Designing a nanobody against NarL

How does a binder grip a patch of helices and loops where greasy methionine, isoleucine and leucine side chains lie beside charged glutamates? Covering the nonpolar groups is favorable, but burying a carboxylate without a partner is costly. This is the problem posed by our site on NarL, the bacterial nitrate/nitrite response regulator.

The target sequence is: MATRPGSIDELTPREMDVLRLLGQGLPNRQIAARLDINERTVKYHVSAILAKLEASNRTEAIMRAIERGLITLEG

The starting nanobody is: EVQLVESGGGLVQAGESLRLSCAASGSLSNIKFTGWYRQPPGKQREGVAAILNNGLPLYAESVKGRFAISKANAKNTVYLQMNSLRPEDTAVYYCKVVDINGAYWGQGTQVTVSS

Modelled complex:
Amino acid sequence: MATRPGSIDELTPREMDVLRLLGQGLPNRQIAARLDINERTVKYHVSAILAKLEASNRTEAIMRAIERGLITLEG
Amino acid sequence: EVQLVESGGGLVQAGESLRLSCAASGSLSNIKFTGWYRQPPGKQREGVAAILNNGLPLYAESVKGRFAISKANAKNTVYLQMNSLRPEDTAVYYCKVVDINGAYWGQGTQVTVSS
Repeated sequence: MATRPGSIDELTPREMDVLRLLGQGLPNRQIAARLDINERTVKYHVSAILAKLEASNRTEAIMRAIERGLITLEG
Repeated sequence: EVQLVESGGGLVQAGESLRLSCAASGSLSNIKFTGWYRQPPGKQREGVAAILNNGLPLYAESVKGRFAISKANAKNTVYLQMNSLRPEDTAVYYCKVVDINGAYWGQGTQVTVSS
């Protein structure tokens, strides 16, 4: 019937790219450089990641991502 | 059974420092991270800092430059050095360890910063 707006969604491929770089400790400007996008676009992706992982900040998001197996530190 | 014990909390004046400790007992396997969370009065628990299995420290923006996380592997202990404390840092601080088997929480230590 109706879609469920606000439901927990899988991260998009680009959001996963950003999340992996966040887990490496890179600041937004370095993420932007690595992905060949502007820093404002990185900030939008980070905001979406925070919302989807229900995290208050990027450190919490990284912790939740590792706990849920979305990223690994050795890969 | 794994137990985490936080210590080092207390009452301090704004601008002062505290060092929190999180000591783990029991068998932990392939630790993914040790993290510090805090719960301010009447608010939801939030992430503060983490030290990842590769040694990378992470900080919430609100504490970056004031807090430092470190690890003493020989003592199975993680520390949170908290400098330049502000009344807004008042909270119960909890440590969390995540390993291959699951997540473990400490009971919390109170930090109160008066102006």

All structures and binding effects here are computed, not measured. Residues are numbered sequentially along each chain, without an antibody numbering scheme. Each candidate carries mutations in the nanobody and is compared with the incumbent, the best design so far.

1. What does G35N/N54D do to the starting design? Predicted affinity is far lower. Binder Gly35 in CDR1 and Asn54 in CDR2 only graze the target's Met63 and Leu73, respectively. Added bulk or charge near these nonpolar groups may be unwelcome, but the candidate has no reliable pose to inspect.

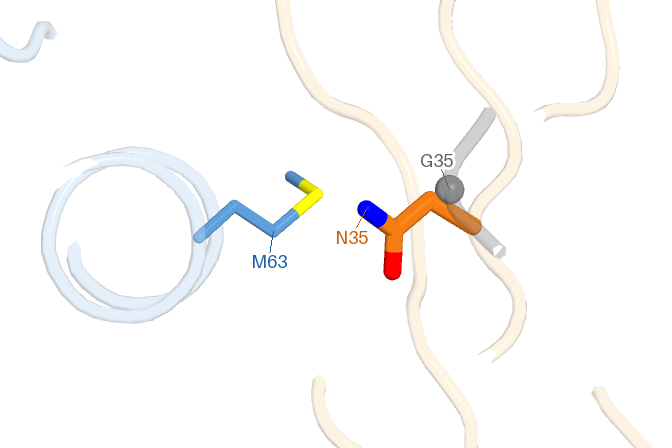
G35N beside target Met63, with the old side chain gray, the new one orange and target residues blue. Here and below, any dashes link polar atoms that lie close in one sampled model; the description keeps to bonds found in a majority of the models.

2. How does L56F/Y59K, in CDR2, fare? It lowers predicted affinity. Binder Phe56 lies against target Gln24 and Gly25 as leucine does, and Lys59 keeps the backbone hydrogen bond to target Thr59. These unchanged contacts leave the loss unexplained.

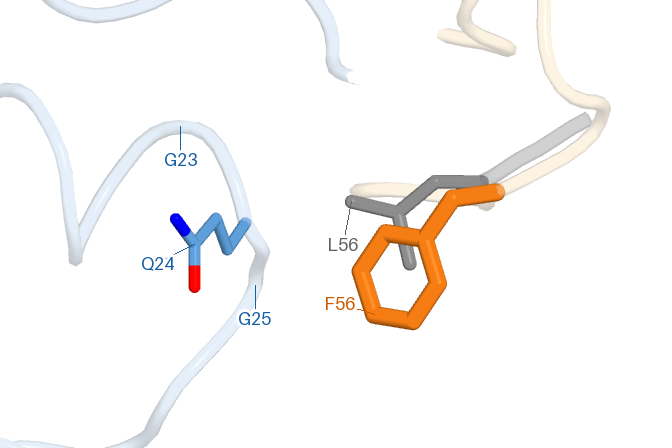
L56F near target Gly23, Gln24 and Gly25.

3. What about V98H alone, in CDR3? Predicted affinity drops sharply. Binder Val98 rests against target Glu67, and histidine might seem a natural partner for an acid, yet no credible complex emerges. Histidine is mostly uncharged at neutral pH and may be a poor substitute for nonpolar packing.

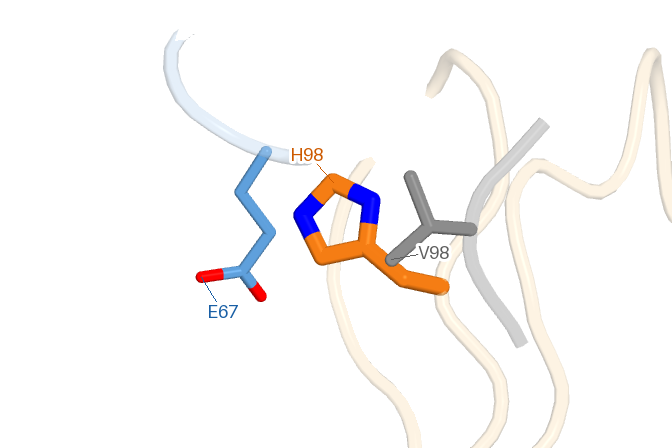
V98H beside target Glu67.

4. Where does F33L/A50P lead? To much lower predicted affinity. In the incumbent, binder Phe33 covers target Met63 and Ile66, and Ala50 also meets Met63. Leucine offers less surface and proline may distort the backbone, but without a dependable pose neither can be singled out.

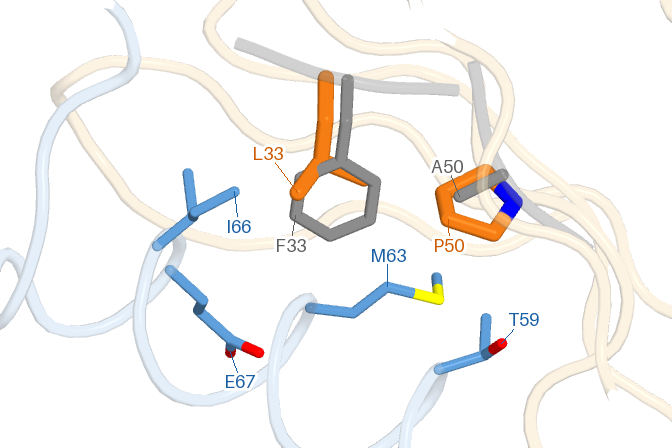
F33L/A50P with target Thr59, Met63, Ile66 and Glu67.

5. What follows from A50Y/L56T/Y59H, all in CDR2? Predicted affinity is far lower, and the binder's placement is uncertain. Tyrosine may be too large for the space binder Ala50 fills against target Met63, although the changes to binder Leu56 and Tyr59 could also matter.

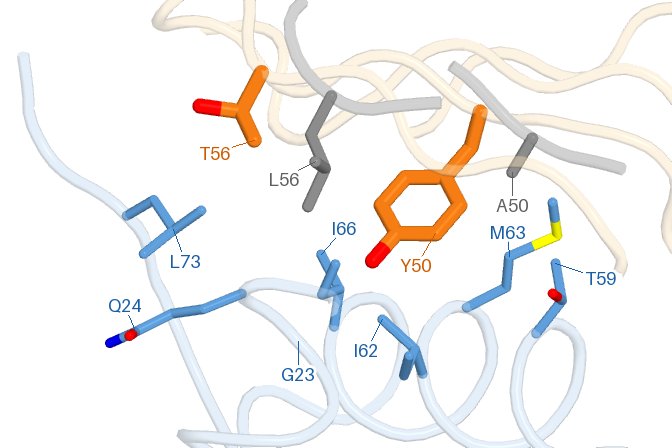
A50Y/L56T near target Gln24, Met63 and Ile66.

6. And N54T by itself? Predicted affinity is higher, making this the incumbent. Binder Asn54 brushes target Leu73, while Thr54 brushes both Leu73 and Gly75. Threonine's methyl group may suit the leucine better than an amide does, though such light contacts explain little.

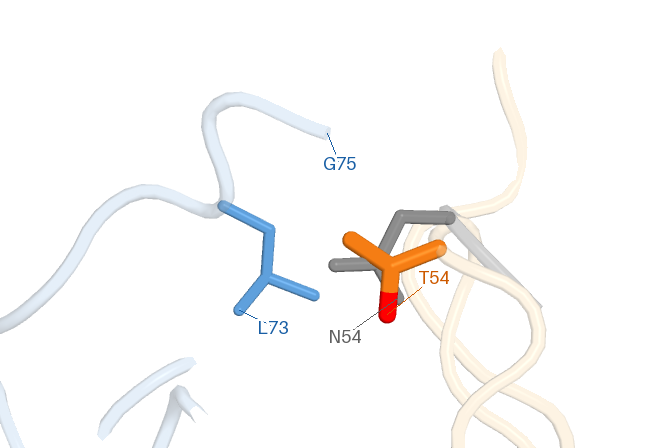
N54T with target Leu73 and Gly75.

7. What happens with P57R/V98F/A103S? Predicted affinity rises, and all three mutations carry forward. In CDR3, binder Phe98 keeps valine's contact with target Glu67 and also reaches Ile66. Ser103 hydrogen-bonds to Glu67, which alanine only grazes, and binder Phe33 now meets that glutamate too. CDR2 position 57 has no persistent contact either way. Wider nonpolar cover and a partner for the carboxylate plausibly help, but the credit cannot be divided.

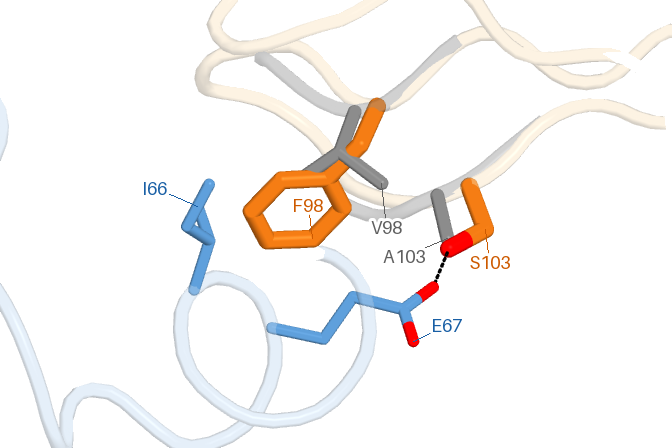
V98F/A103S with target Ile66 and Glu67.

8. How does Y59A/F98L compare? Predicted affinity is about the same, so the incumbent stays. Binder Ala59 retains the bond to target Thr59, which uses the binder's backbone, and Leu98 still meets target Ile66 and Glu67. Binder Phe33 and Ser103 lose their Glu67 contacts, suggesting that these are not indispensable.

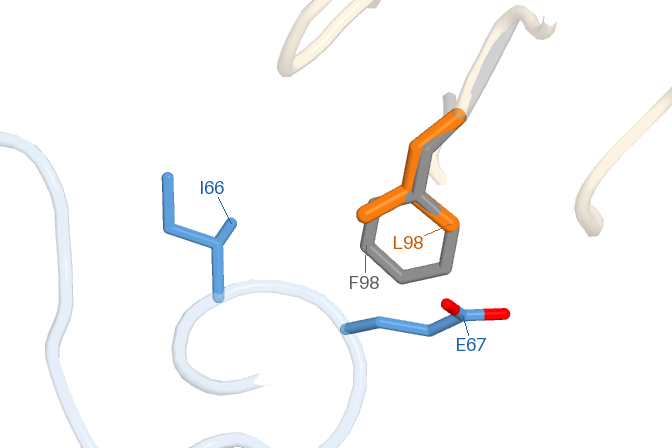
F98L with target Ile66 and Glu67.

9. What comes of L52F/L56A in CDR2? A steep fall in predicted affinity. Binder Phe52 keeps leucine's contacts with target Ile66 and Leu73, but Ala56 gives up Gln24 and Gly25 and merely skims Leu73. Binder Gly47 also loses its backbone bond to target Glu60, and Asn53 its packing against Leu73. Enlarging one leucine while trimming the other may shift the whole fit.

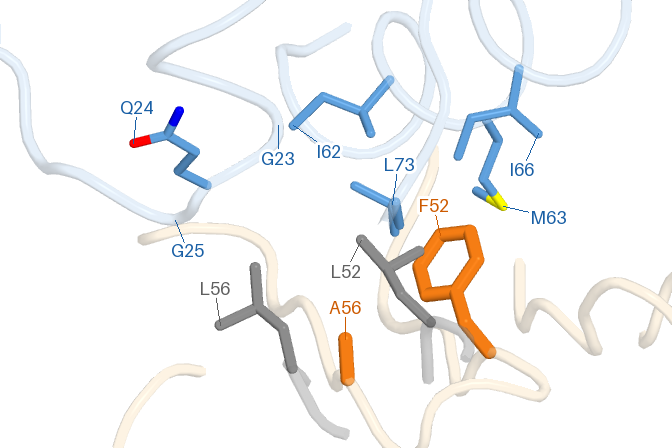
L52F/L56A near target Gln24, Gly25, Ile66 and Leu73.

10. What is the effect of I31V in CDR1? Predicted affinity is essentially unchanged, and the mutation is not kept. Neither side chain holds a lasting contact with the target, so removing one carbon apparently matters little.

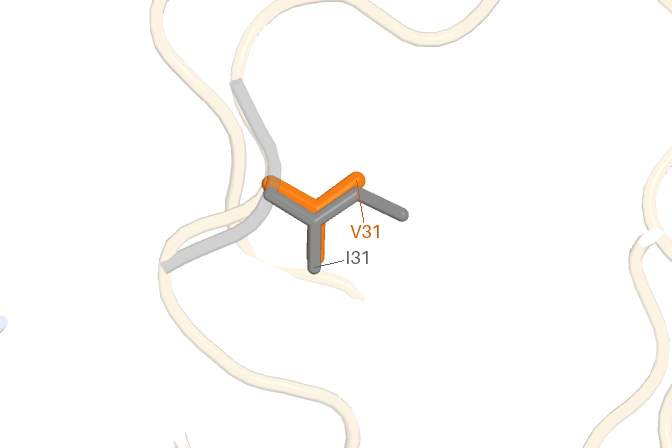
I31V, with no target residue close enough to be drawn.

11. What does K96M do in CDR3? Predicted affinity goes down. Binder Lys96 forms a salt bridge with target Glu67, whereas methionine, similarly long but uncharged, can only lie against it. This single mutation is good evidence that the charge pairing helps.

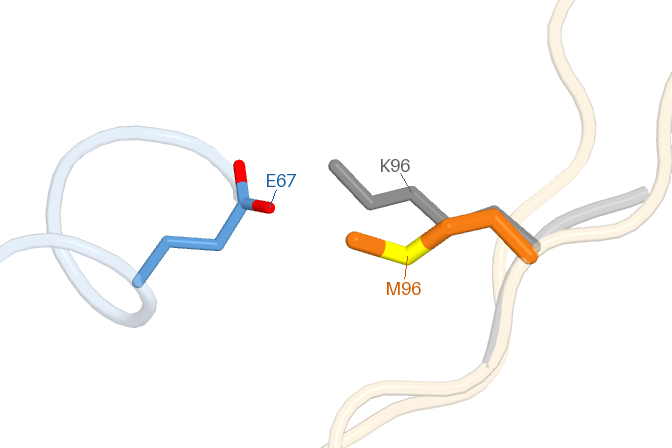
K96M beside target Glu67.

12. What about T54D/L56F? Predicted affinity is much lower. Binder Thr54 lightly touches target Leu73, Glu74 and Gly75, but Asp54 holds none of them, perhaps because Glu74 repels it. Binder Phe56 keeps target Gly25 and loses Gln24, so either mutation could contribute.

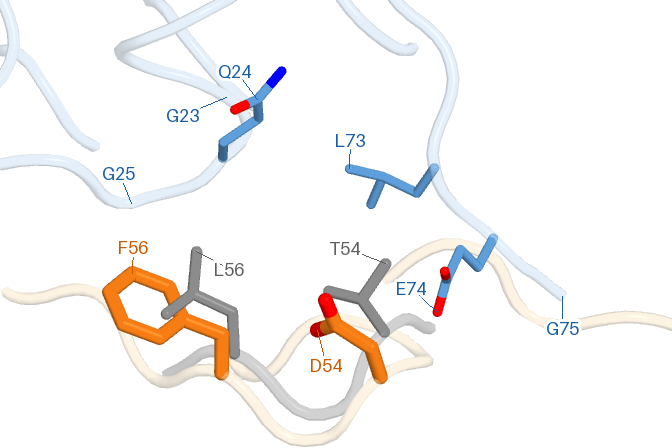
T54D/L56F near target Gln24, Gly25, Leu73 and Glu74.

13. How does F33H/L56F/F98H fare? Its predicted affinity is far lower, with no trustworthy pose. Binder Phe33 and Phe98 together cover target Met63, Ile66 and Glu67, and smaller, more polar rings probably serve that largely greasy patch poorly. The accompanying L56F prevents a clean attribution.

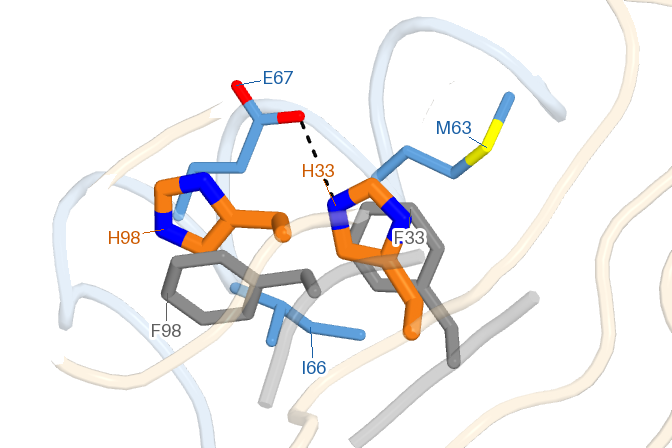
F33H/F98H with target Met63, Ile66 and Glu67.

14. Where does T54S/L56F/S103A leave us? At far lower predicted affinity. Binder Ser54 settles against target Glu74 and leaves Leu73 and Gly75, while Ala103 cannot hydrogen-bond to target Glu67. Binder Phe56 still meets target Gln24 and Gly25. Every candidate with Phe56 so far has lower predicted affinity, though none tests it alone.

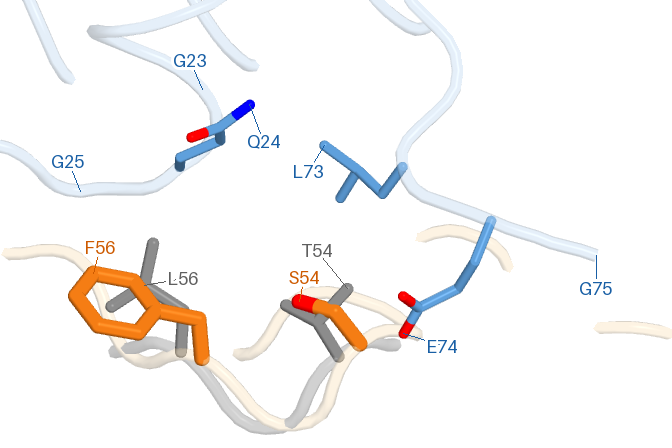
T54S/L56F near target Gln24, Gly25, Leu73 and Glu74.

15. What results from A50H/L58Y/F98I? Predicted affinity falls heavily, and no convincing pose is found. Larger side chains may crowd binder position 50 against target Met63, or position 58 against target Thr59 and Ile62. Branched Ile98 might also fit target Ile66 and Glu67 differently from phenylalanine.

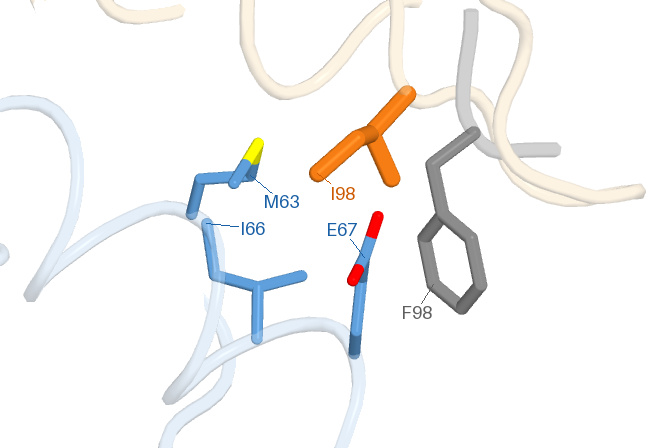
F98I with target Met63, Ile66 and Glu67.

16. What does T34S/N53S bring? Higher predicted affinity, and a new incumbent. Binder position 34 in CDR1 makes no regular target contact before or after, and Ser53 in CDR2 touches target Leu73 more lightly than asparagine does. Binder Thr54 now rests more firmly on Leu73, so the loop may have resettled, but the contacts do not clearly explain the gain.

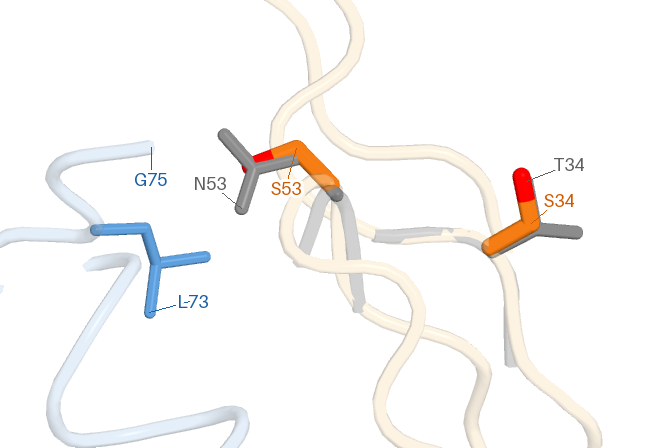
T34S/N53S with target Leu73 and Gly75.

17. How does K32R/L52I/T54S compare? Predicted affinity is much lower. In CDR1, binder Lys32 grazes target Ile66 and Leu73, and Arg32 only Ile66. Binder Ile52 keeps both as packing partners, but Ser54 trades Leu73 for a faint touch on target Glu74. Losing threonine's methyl group is a plausible cause, though it is not isolated.

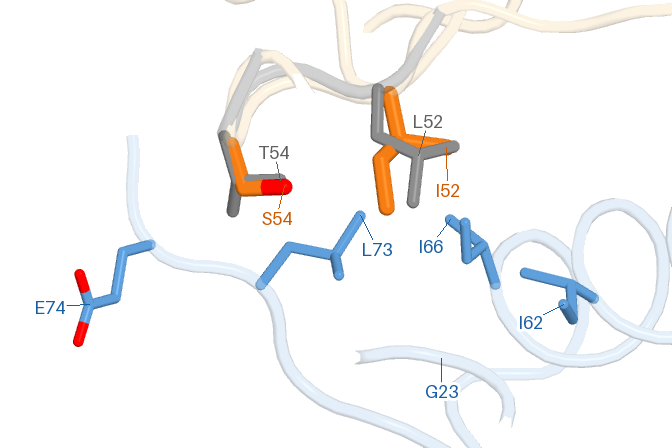
L52I/T54S near target Ile66, Leu73 and Glu74.

The best design is candidate 16, carrying T34S/N53S/N54T/P57R/V98F/A103S. Its predicted affinity is far higher than the starting design's, and its interface is modelled with confidence.

Its sequence is: EVQLVESGGGLVQAGESLRLSCAASGSLSNIKFSGWYRQPPGKQREGVAAILSTGLRLYAESVKGRFAISKANAKNTVYLQMNSLRPEDTAVYYCKVFDINGSYWGQGTQVTVSS

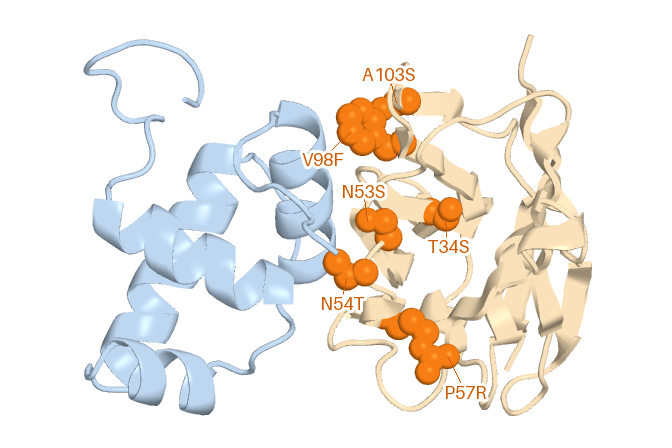
The final complex, with the target pale blue, the binder pale orange and side chains that differ from the start shown as orange spheres.

What, then, does this target want? The predictions favor nonpolar cover for its Met63, Ile66 and Leu73, supplied by binder Phe33, a small Ala50, Leu52, Thr54 and phenylalanine or perhaps leucine at 98. Binder Leu56 fits against target Gln24 and Gly25, and Leu58 against target Thr59 and Ile62. For target Glu67, they favor a positive charge at binder position 96, with Ser103 as a possible extra hydrogen-bond donor. Binder Tyr37 lies against target Glu60 and Met63, while backbone bonds tie binder Gly47 to target Asn57 and Glu60, and binder Tyr59 and Ala60 to target Thr59.

The clearest things to avoid, in these predictions, are histidine at binder position 98 and removal of the charge at 96. Bulk or proline at 50, aspartate or serine at 54, and replacements for Phe33, Leu52 or Leu56 also look unfavorable, though that evidence comes only from combined mutations.